Fitting a nanobody to an oxidoreductase domain

An isoleucine, set in a loop between a lysine and an aspartate, was the landmark of this site, with hydrophobic helix residues and glycine-rich loops nearby. The target was a pyruvate/ketoisovalerate oxidoreductase catalytic domain-containing protein from Spirochaetota, possibly just one domain of it, and the binder was a nanobody.

Target sequence: MESKSVVLCGVGGQGIILASEIISEALFRHGYDVKKNEIHGMSQRGGSVLSFIRFGDKVYSPVVKLGEADIVMGFEELEMLRNVHYLKKDGHAVTTDIKIDPVPVILGSAEYPRDIPATLKKYTKNLCVLDIENALRAIGNVKAINVLVIGYLSHLLPEVKELTWKDAISEMVKPEFREMNLKAFDFGKQLACEFNPQ

Starting nanobody: EVQLVESGGGLVQPGGSLRLSCAASGGITINFNLGWFRQAPGKEREFVAAIHWYFGNPAYADSVKGRFTISADNSKNTAYLQMNSLKPEDTAVYYCAKVDDGDTGDWGQGTLVTVSS

Predicted complex (target, then binder):
């Protein structure tokens, strides 16, 4: 199998590094060679976070070039927009609808872009925007949103069995949060995007 | 609509510390940002600090950086402003408010902080 790549992007505090670890573990348990790399400042909170995962039968480098990614997963809408240029033509874009205002927007010196999904559609026909407000009401804890997004991702990597995902989640999350995160995975897997899932 | 109620104001000497609280109830959404603002007598209201209710990402005015810390505890539905190394120019009525794309609303009633020897 030729290597595939996933890019995760968002803001510190959203559990992006843990999500990257869970995805990498599931891919490794499935039998792929996996390499990952992360770009973040000294703090995981309040700043941009970017994670790269490359996997396949053999992977020599974690580097993902612009326009090379099979999947870009955005955990925050503006960070998704800033990083969608990693996505290959007609690759899969998955984003939450979470908005975390950057400092200039908070201070009123800039505006948060309107209708980011419409802009993202210019990069790919395979866009999924996850309704997090509704999801949060169902799962009850914002800290499980990252695993919920992985639940949706499982449709895009159908060769990885559901049990493999759940085993990776159970290994990586604290025991007291295991049940909650497994429910979040199930909820994310049930989310329908308006794509036909062919 | 969110309802915000400030508390914790008072009289403190220069160099002292004070912690303000903002209790939040009602329409808290995934995208809720909470801001602290202050208004000294005869002056316009000014930004102090803001934080995303769930994910953090704090922002501060230059005049308070390094001295003030904003936090949120959503299990207690409360945000805090820890104010250290207080100066007389920090004297003001402090308000919490909802912040949405630079716009503010759903203001609390305010709590008075007086820094004086």
């Amino acid at each position: 199998m030729e290597s595939k790549s996933v890019v995760l992007c968002g803001v510190g505090g959203q559990g992006i590094i843990l999500a990257s670890e869970i995805i990498s573990e599931a891919l490794f348990r499935h039998g792929y060679d996996v390499k990952k790399n992360e770009i973040h400042g000294m703090s995981q909170r309040g700043g941009s976070v970017l994670s790269f995962i490359r996997f396949g039968d053999k992977v020599y480098s974690p580097v993902v070039k612009l326009g090379e990614a099979d999947i870009v997963m955005g955990f925050e809408e503006l960070e998704m927009l800033r990083n969608v240029h990693y996505l290959k033509k007609d690759g899969h874009a998955v984003t939450t609808d979470i908005k975390i205002d950057p400092v200039p927007v908070i201070l009123g010196s800039a505006e948060y872009p309107r209708d980011i999904p419409a802009t993202l559609k210019k990069y790919t026909k395979n866009l999924c925007v996850l309704d997090i407000e509704n999801a949060l009401r169902a799962i009850g804890n914002v800290k499980a949103i990252n695993v919920l997004v992985i639940g949706y991702l499982s449709h895009l990597l159908p060769e990885v069995k559901e049990l493999t995902w759940k085993d990776a989640i159970s290994e990586m999350v604290k025991p007291e949060f295991r049940e909650m995160n497994l429910k979040a995975f199930d909820f994310g897997k049930q989310l329908a995007c308006e794509f036909n899932p062919q | 609509e969110v309802q915000l109620v400030e508390s914790g104001g008072g009289l403190v000497q220069p160099g002292g510390s004070l912690r303000l609280s903002c209790a939040a109830s009602g329409g808290i959404t995934i995208n809720f940002n909470l801001g602290w603002f202050r208004q000294a007598p005869g002056k316009e209201r000014e930004f102090v600090a803001a934080i995303h209710w769930y994910f953090g990402n704090p922002a501060y005015a230059d005049s308070v950086k390094g001295r003030f810390t904003i936090s949120a505890d959503n299990s207690k539905n409360t945000a805090y402003l820890q104010m250290n190394s207080l100066k007389p120019e920090d004297t003001a009525v402090y308000y919490c408010a909802k912040v949405d794309d630079g716009d503010t609303g759903d203001w609390g009633q305010g709590t008075l902080v007086t820094v004086s020897s």

Every structure and outcome here came from computer prediction, with no assay behind it. Numbering runs sequentially along each chain, not by an antibody scheme. Mutations always refer to the binder, and each round was compared with the baseline, the best design up to then.

The first round was V99I + D101N in CDR3. Val99 grazed target Ile106, while the binder's Asp101 touched target Val105 and Tyr112 and hydrogen-bonded to target Asp101 and the Tyr112 backbone. The pair strengthened predicted binding and became the baseline. Ile99 rested more fully against Ile106, and Asn101 kept only the Tyr112 contacts. Extra hydrophobic contact may have helped, as may removing a negative charge near the target's aspartate.

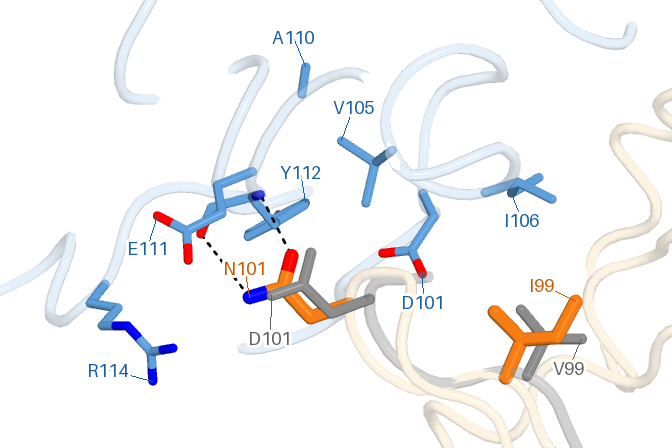
V99I + D101N near target Asp101, Ile106 and Tyr112, with old side chains gray, new ones orange and target residues blue. Only one of the repeated predictions is pictured each time, with dashes for its possible hydrogen bonds; the text counts only contacts that most of the models share.

Next came Y54F + A59T in CDR2, where Tyr54 lay against target Leu136 and Val142, and Ala59 against Val103. The modelled interaction was essentially unaffected, so the baseline stayed. Phe54 kept both partners, suggesting the hydroxyl mattered little. Thr59 added target Ile106 and Leu107, but hydrogen bonds from binder Asn57 and Gly102 disappeared, perhaps offsetting the gain.

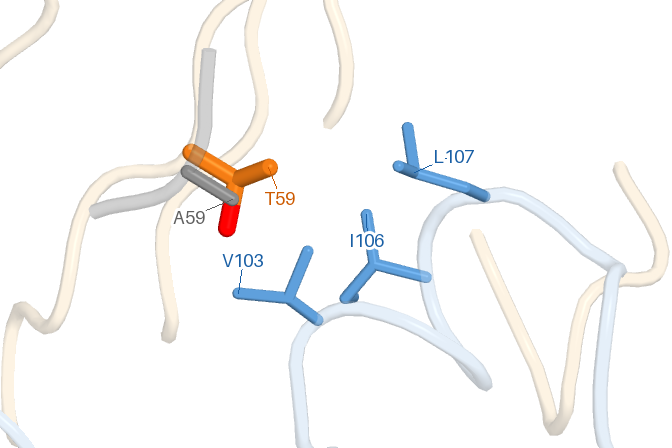
A59T beside target Val103, Ile106 and Leu107.

Round three tried I30F + I99V. In CDR1, Ile30 touched target Ile132 and Glu133, bonding to the latter through its backbone; Ile99 touched Ile106. There was reason to expect weaker binding. Phe30 reached more target residues but lost the hydrogen bond, while Val99 still met Ile106. The ring may have been too bulky to seat the loop properly.

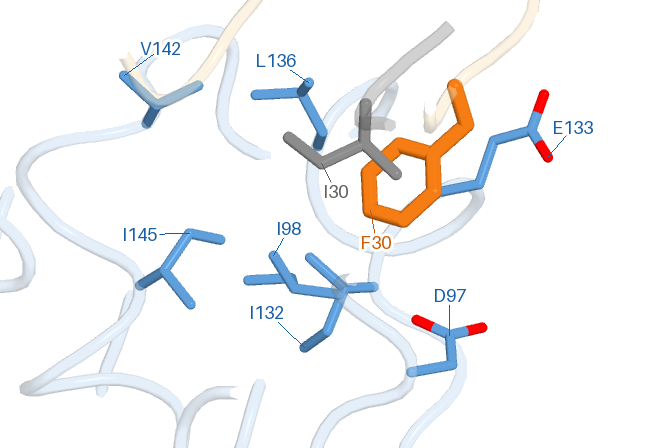
I30F among target Ile98, Ile132, Glu133 and Leu136.

T29I + I30P replaced Thr29, which brushed target Glu133, and the hydrogen-bonding Ile30. Engineered into the baseline, the mutations greatly loosened predicted binding. The complex could not be placed reliably, leaving no new contacts to read. Proline lacks a backbone NH and restricts loop shape, making it a plausible culprit.

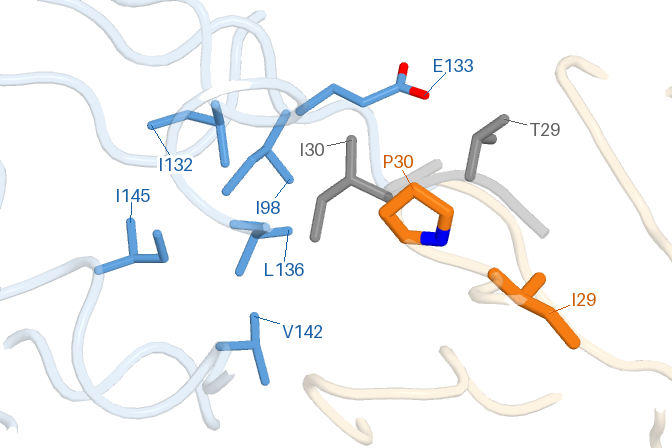
T29I + I30P near target Ile98, Ile132 and Glu133.

Round five logged N33H + N101T. Binder Asn33 had hydrogen-bonded to target Asp101, and binder Asn101 had touched Tyr112 and bonded to its backbone. Predicted affinity improved, and both mutations were carried forward. His33 lay against target Ile100 and Asp101 and bonded to the aspartate's backbone, while the backbones of Thr101 and Gly102 also bonded to that aspartate. Gripping one target loop from both CDR1 and CDR3 probably helped.

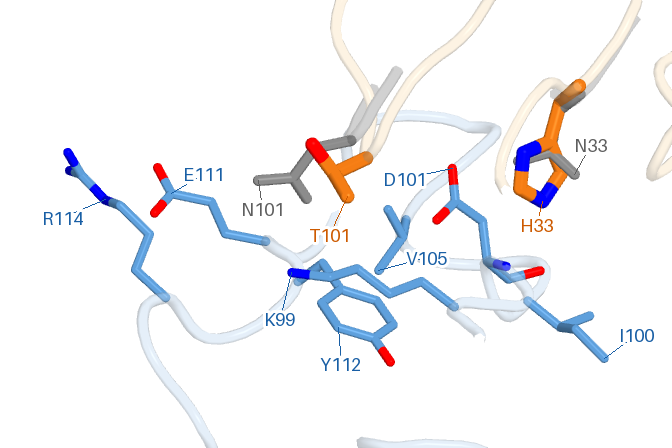
N33H + N101T around target Ile100, Asp101 and Tyr112.

F55Y + D103R followed. Phe55 sat among target Gln14, Ile98, Ile100 and Val142, whereas CDR3's Asp103 had no lasting partner. What the pair produced was tighter predicted binding, and it became the baseline. Tyr55 kept the same neighbors and Arg103 found none, so contacts did not explain the gain. Reversing a charge near an acidic stretch of the target was one possibility.

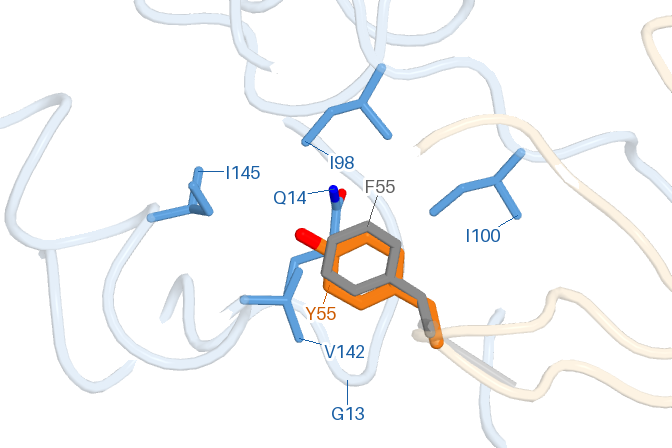
F55Y among target Gln14, Ile98, Ile100 and Val142.

Round seven introduced T101I + G102M. Thr101 touched target Lys99 and Tyr112, and both old residues bonded to target Asp101 through their backbones. The mutations weakened computed binding. Neither new residue held on to the target, and His33 lost target Ile100. This turn of CDR3 may have needed glycine's small size and flexibility.

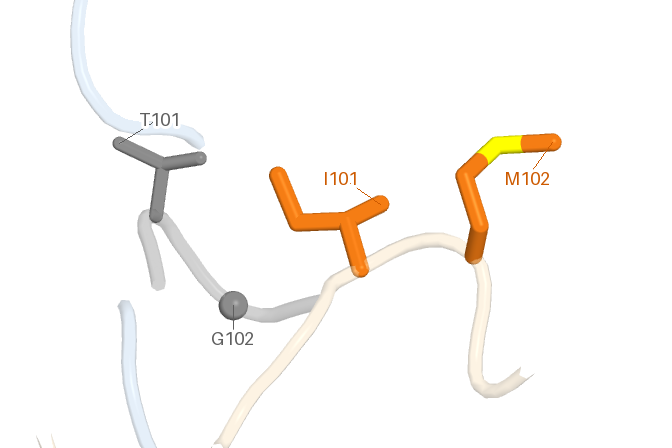
T101I + G102M, with the old binder laid onto the new pose and no target residues drawn.

T29L + T101V changed the threonine skimming target Glu133 and the one beside Lys99 and Tyr112. The predicted interaction suffered. Leu29 leaned on Glu133, and Val101 kept the backbone bond and Tyr112 but lost Lys99. Both mutations put purely hydrophobic side chains beside charged target residues, which may have been a poor match.

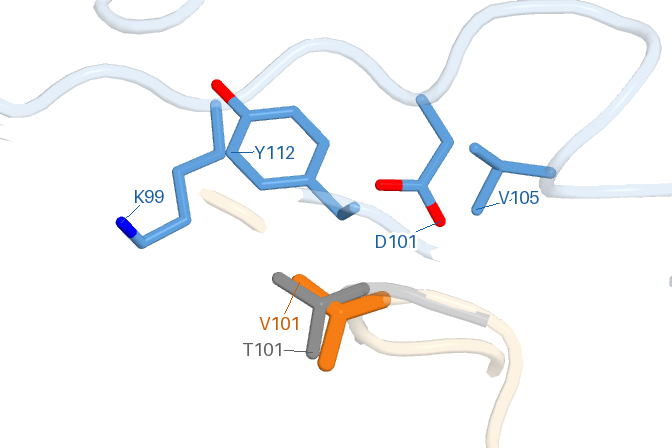
T101V beside target Lys99, Asp101 and Tyr112.

In T29N + Y55L, the old residues were the peripheral Thr29, near target Glu133, and Tyr55, spanning Gln14, Ile98, Ile100 and Val142. Binding was expected to be weaker. Asn29 stayed marginal, while Leu55 kept the hydrophobic partners but no longer reached Gln14. Leucine probably filled the space less well than an aromatic ring.

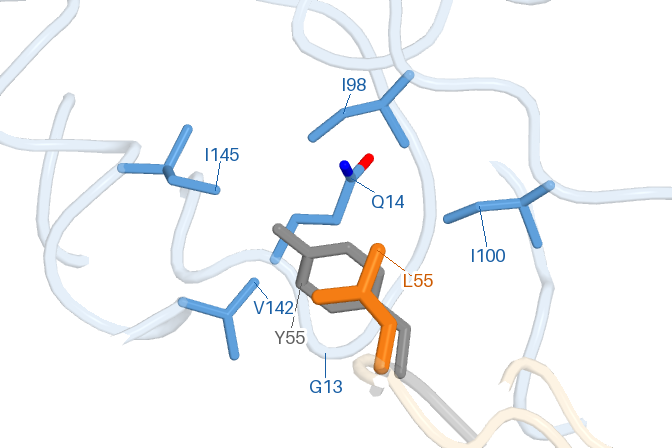
Y55L among target Gln14, Ile98, Ile100 and Val142.

Round ten, Y55V + N57T, altered the same tyrosine and Asn57, which touched target Gly46 and Ile100. Built into the baseline, these loosened modelled binding. Val55 met target Gly13, Gln14 and Ile100 but gave up Ile98 and Val142, and Thr57 only skimmed Gly12. CDR2 seemed to have lost part of its hydrophobic footing.

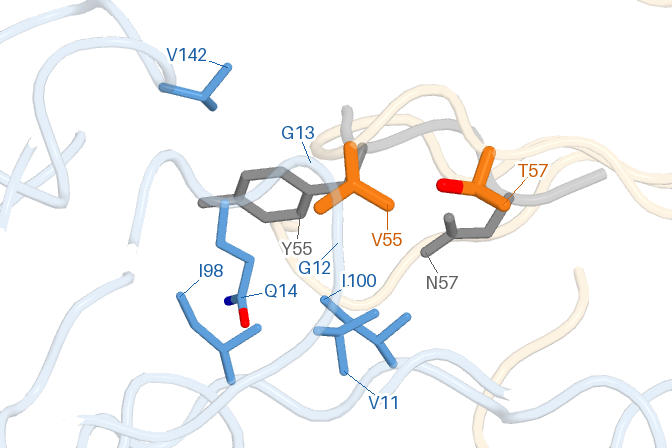
Y55V + N57T near target Gly12, Gly13, Gln14 and Ile100.

H33N + H52F replaced two histidines resting on target Ile100, with His33 also bonded to the target's Asp101 backbone. Computed affinity worsened. Asn33 bonded to target Arg45 instead, and although Phe52 touched both Ile98 and Ile100, Tyr55 lost Ile100. Giving up His33's hold on the loop was a likely cost, though Phe52 could have contributed.

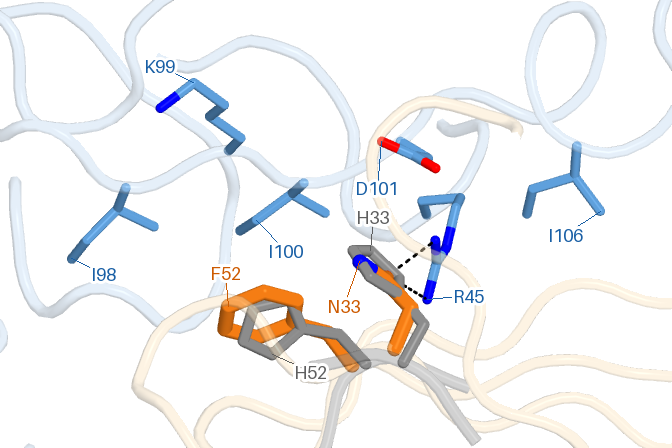
H33N + H52F near target Arg45, Ile98, Ile100 and Asp101.

T29W + I30P returned to CDR1, where Thr29 brushed target Glu133 and Ile30 now touched Ile98 and Ile132 while bonding to Glu133. The result was much weaker predicted binding. Trp29 reached target Glu133 and Arg137, but Pro30 touched only Leu136, without the hydrogen bond. Two large drops with different neighbors pointed toward the proline.

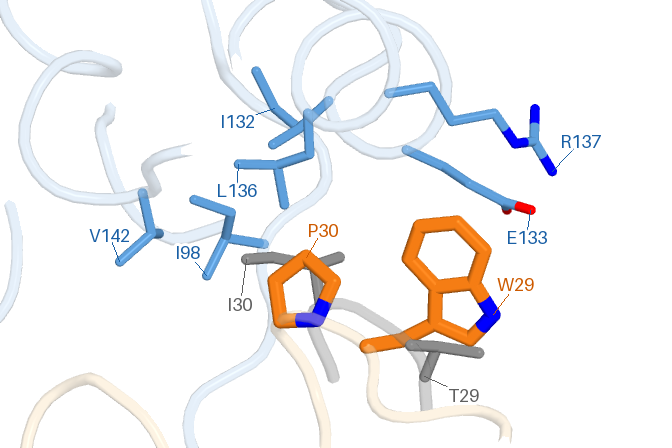
T29W + I30P near target Glu133, Leu136 and Arg137.

Y55D + G102Y exchanged the ring beside target Ile98, Ile100 and Val142 and the glycine bonded to target Asp101. This sharply weakened modelled binding. Asp55 hardly reached Ile100. Tyr102 found target Lys99, Tyr112 and Arg114 but lost the backbone bond, and His33 lost its own. A charge in a hydrophobic hollow and bulk in the turn could both have hurt.

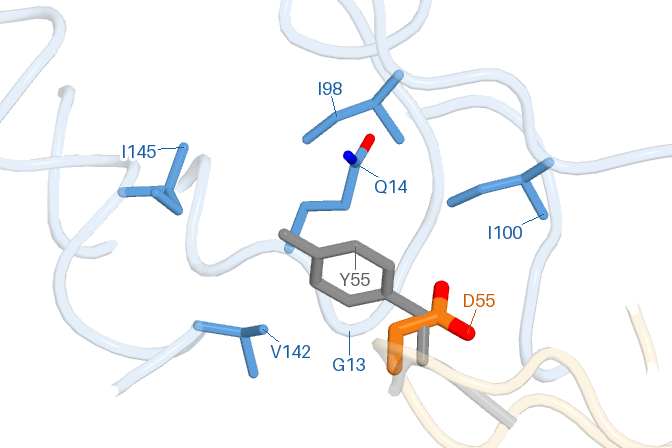
Y55D near target Gln14, Ile98, Ile100 and Val142.

Round fourteen paired I28K + Y55N. Ile28 lay just within reach of target Glu133, and Tyr55 occupied its usual hollow by Ile100. The computed interaction suffered. Lys28 formed a salt bridge with Glu133, and Asn55 moved toward target Gly13 and bonded to the Gly12 backbone, while binder Ile30 lost all its former partners. The new polar contacts apparently could not repay the lost packing.

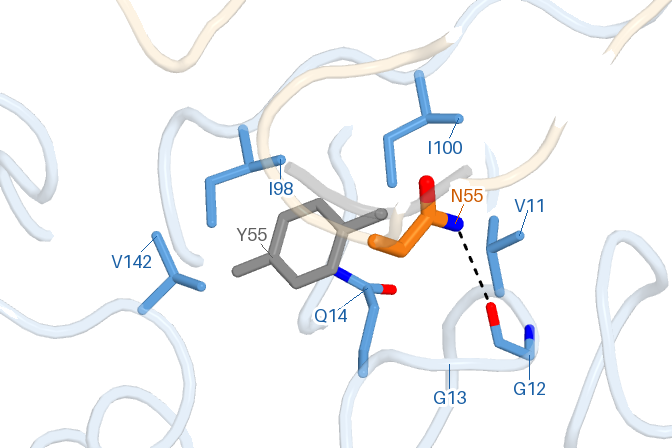
Y55N near target Gly12, Gly13, Gln14 and Ile100.

T29P + I30L again changed the threonine at the edge of target Glu133 and the isoleucine against Ile98 and Ile132. There was reason to expect weaker binding. Pro29 remained peripheral and Leu30 kept the partners and backbone bond, so local contacts explained little. Binder Ala59 lost target Val103 and Ile106, hinting at a wider shift.

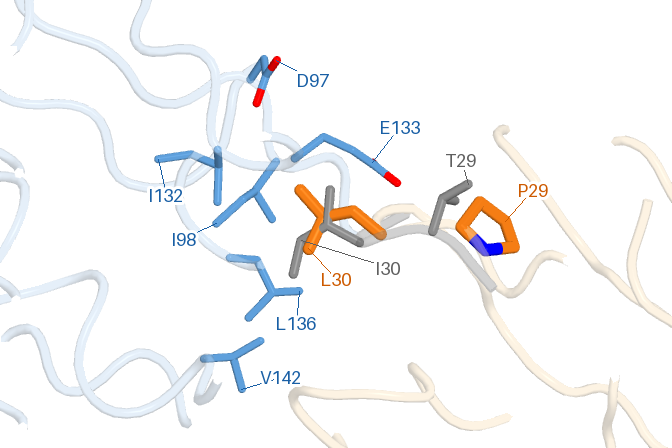
T29P + I30L near target Ile98, Ile132 and Glu133.

I28R + T101I replaced Ile28, grazing target Glu133, and Thr101, which touched Lys99 and Tyr112 and bonded to target Asp101. Introduced into the baseline, they greatly loosened predicted binding. Arg28 stayed marginal and Ile101 kept all the threonine's contacts, leaving the drop unexplained. Still, every round that put a hydrophobic residue at binder position 101 had fared worse.

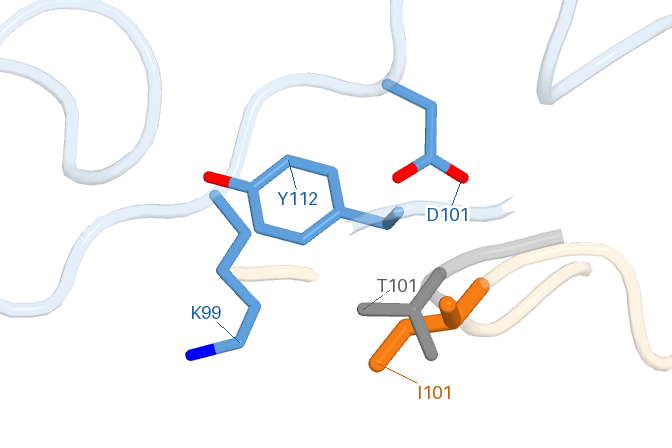
T101I beside target Lys99, Asp101 and Tyr112.

The best design was the baseline from round six, carrying N33H + F55Y + V99I + D101T + D103R. It had a confidently modelled interface and was predicted to bind far better than the start.

Final nanobody: EVQLVESGGGLVQPGGSLRLSCAASGGITINFHLGWFRQAPGKEREFVAAIHWYYGNPAYADSVKGRFTISADNSKNTAYLQMNSLKPEDTAVYYCAKIDTGRTGDWGQGTLVTVSS

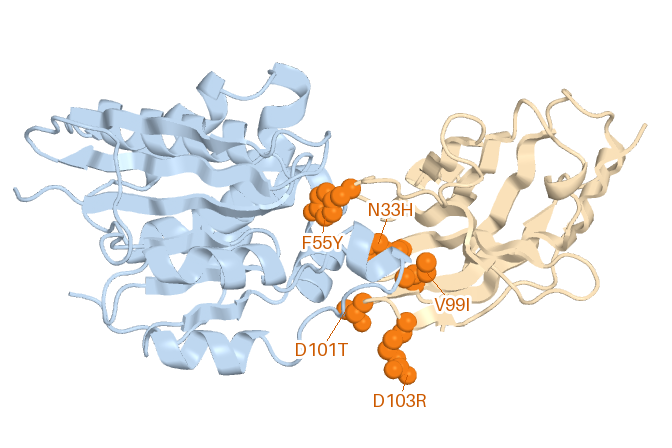
The final complex, with the target pale blue, the binder pale orange and side chains that differ from the start as orange spheres.

The predictions favored a binder that wrapped the target loop from Ile98 to Asp101. That meant an aromatic ring at binder position 55, against target Gln14, Ile98, Ile100 and Val142, and histidine at 33 beside target Ile100 and Asp101. In CDR3 they favored a small polar threonine at 101 and glycine at 102, both bonding to the target's aspartate through their backbones. Binder Ile30 held one flank at target Ile132 and Glu133, while Phe47, Ala50 and Ala59 covered the helix around target Ile106.

Because mutations came in pairs, individual credit remained an inference. With that caution, the predictions argued against proline at binder position 30, a nonaromatic residue at 55, a hydrophobic one at 101 and bulk at 102. They also favored keeping the central packing and backbone bonds over adding contacts at the edge through positions 28 and 29.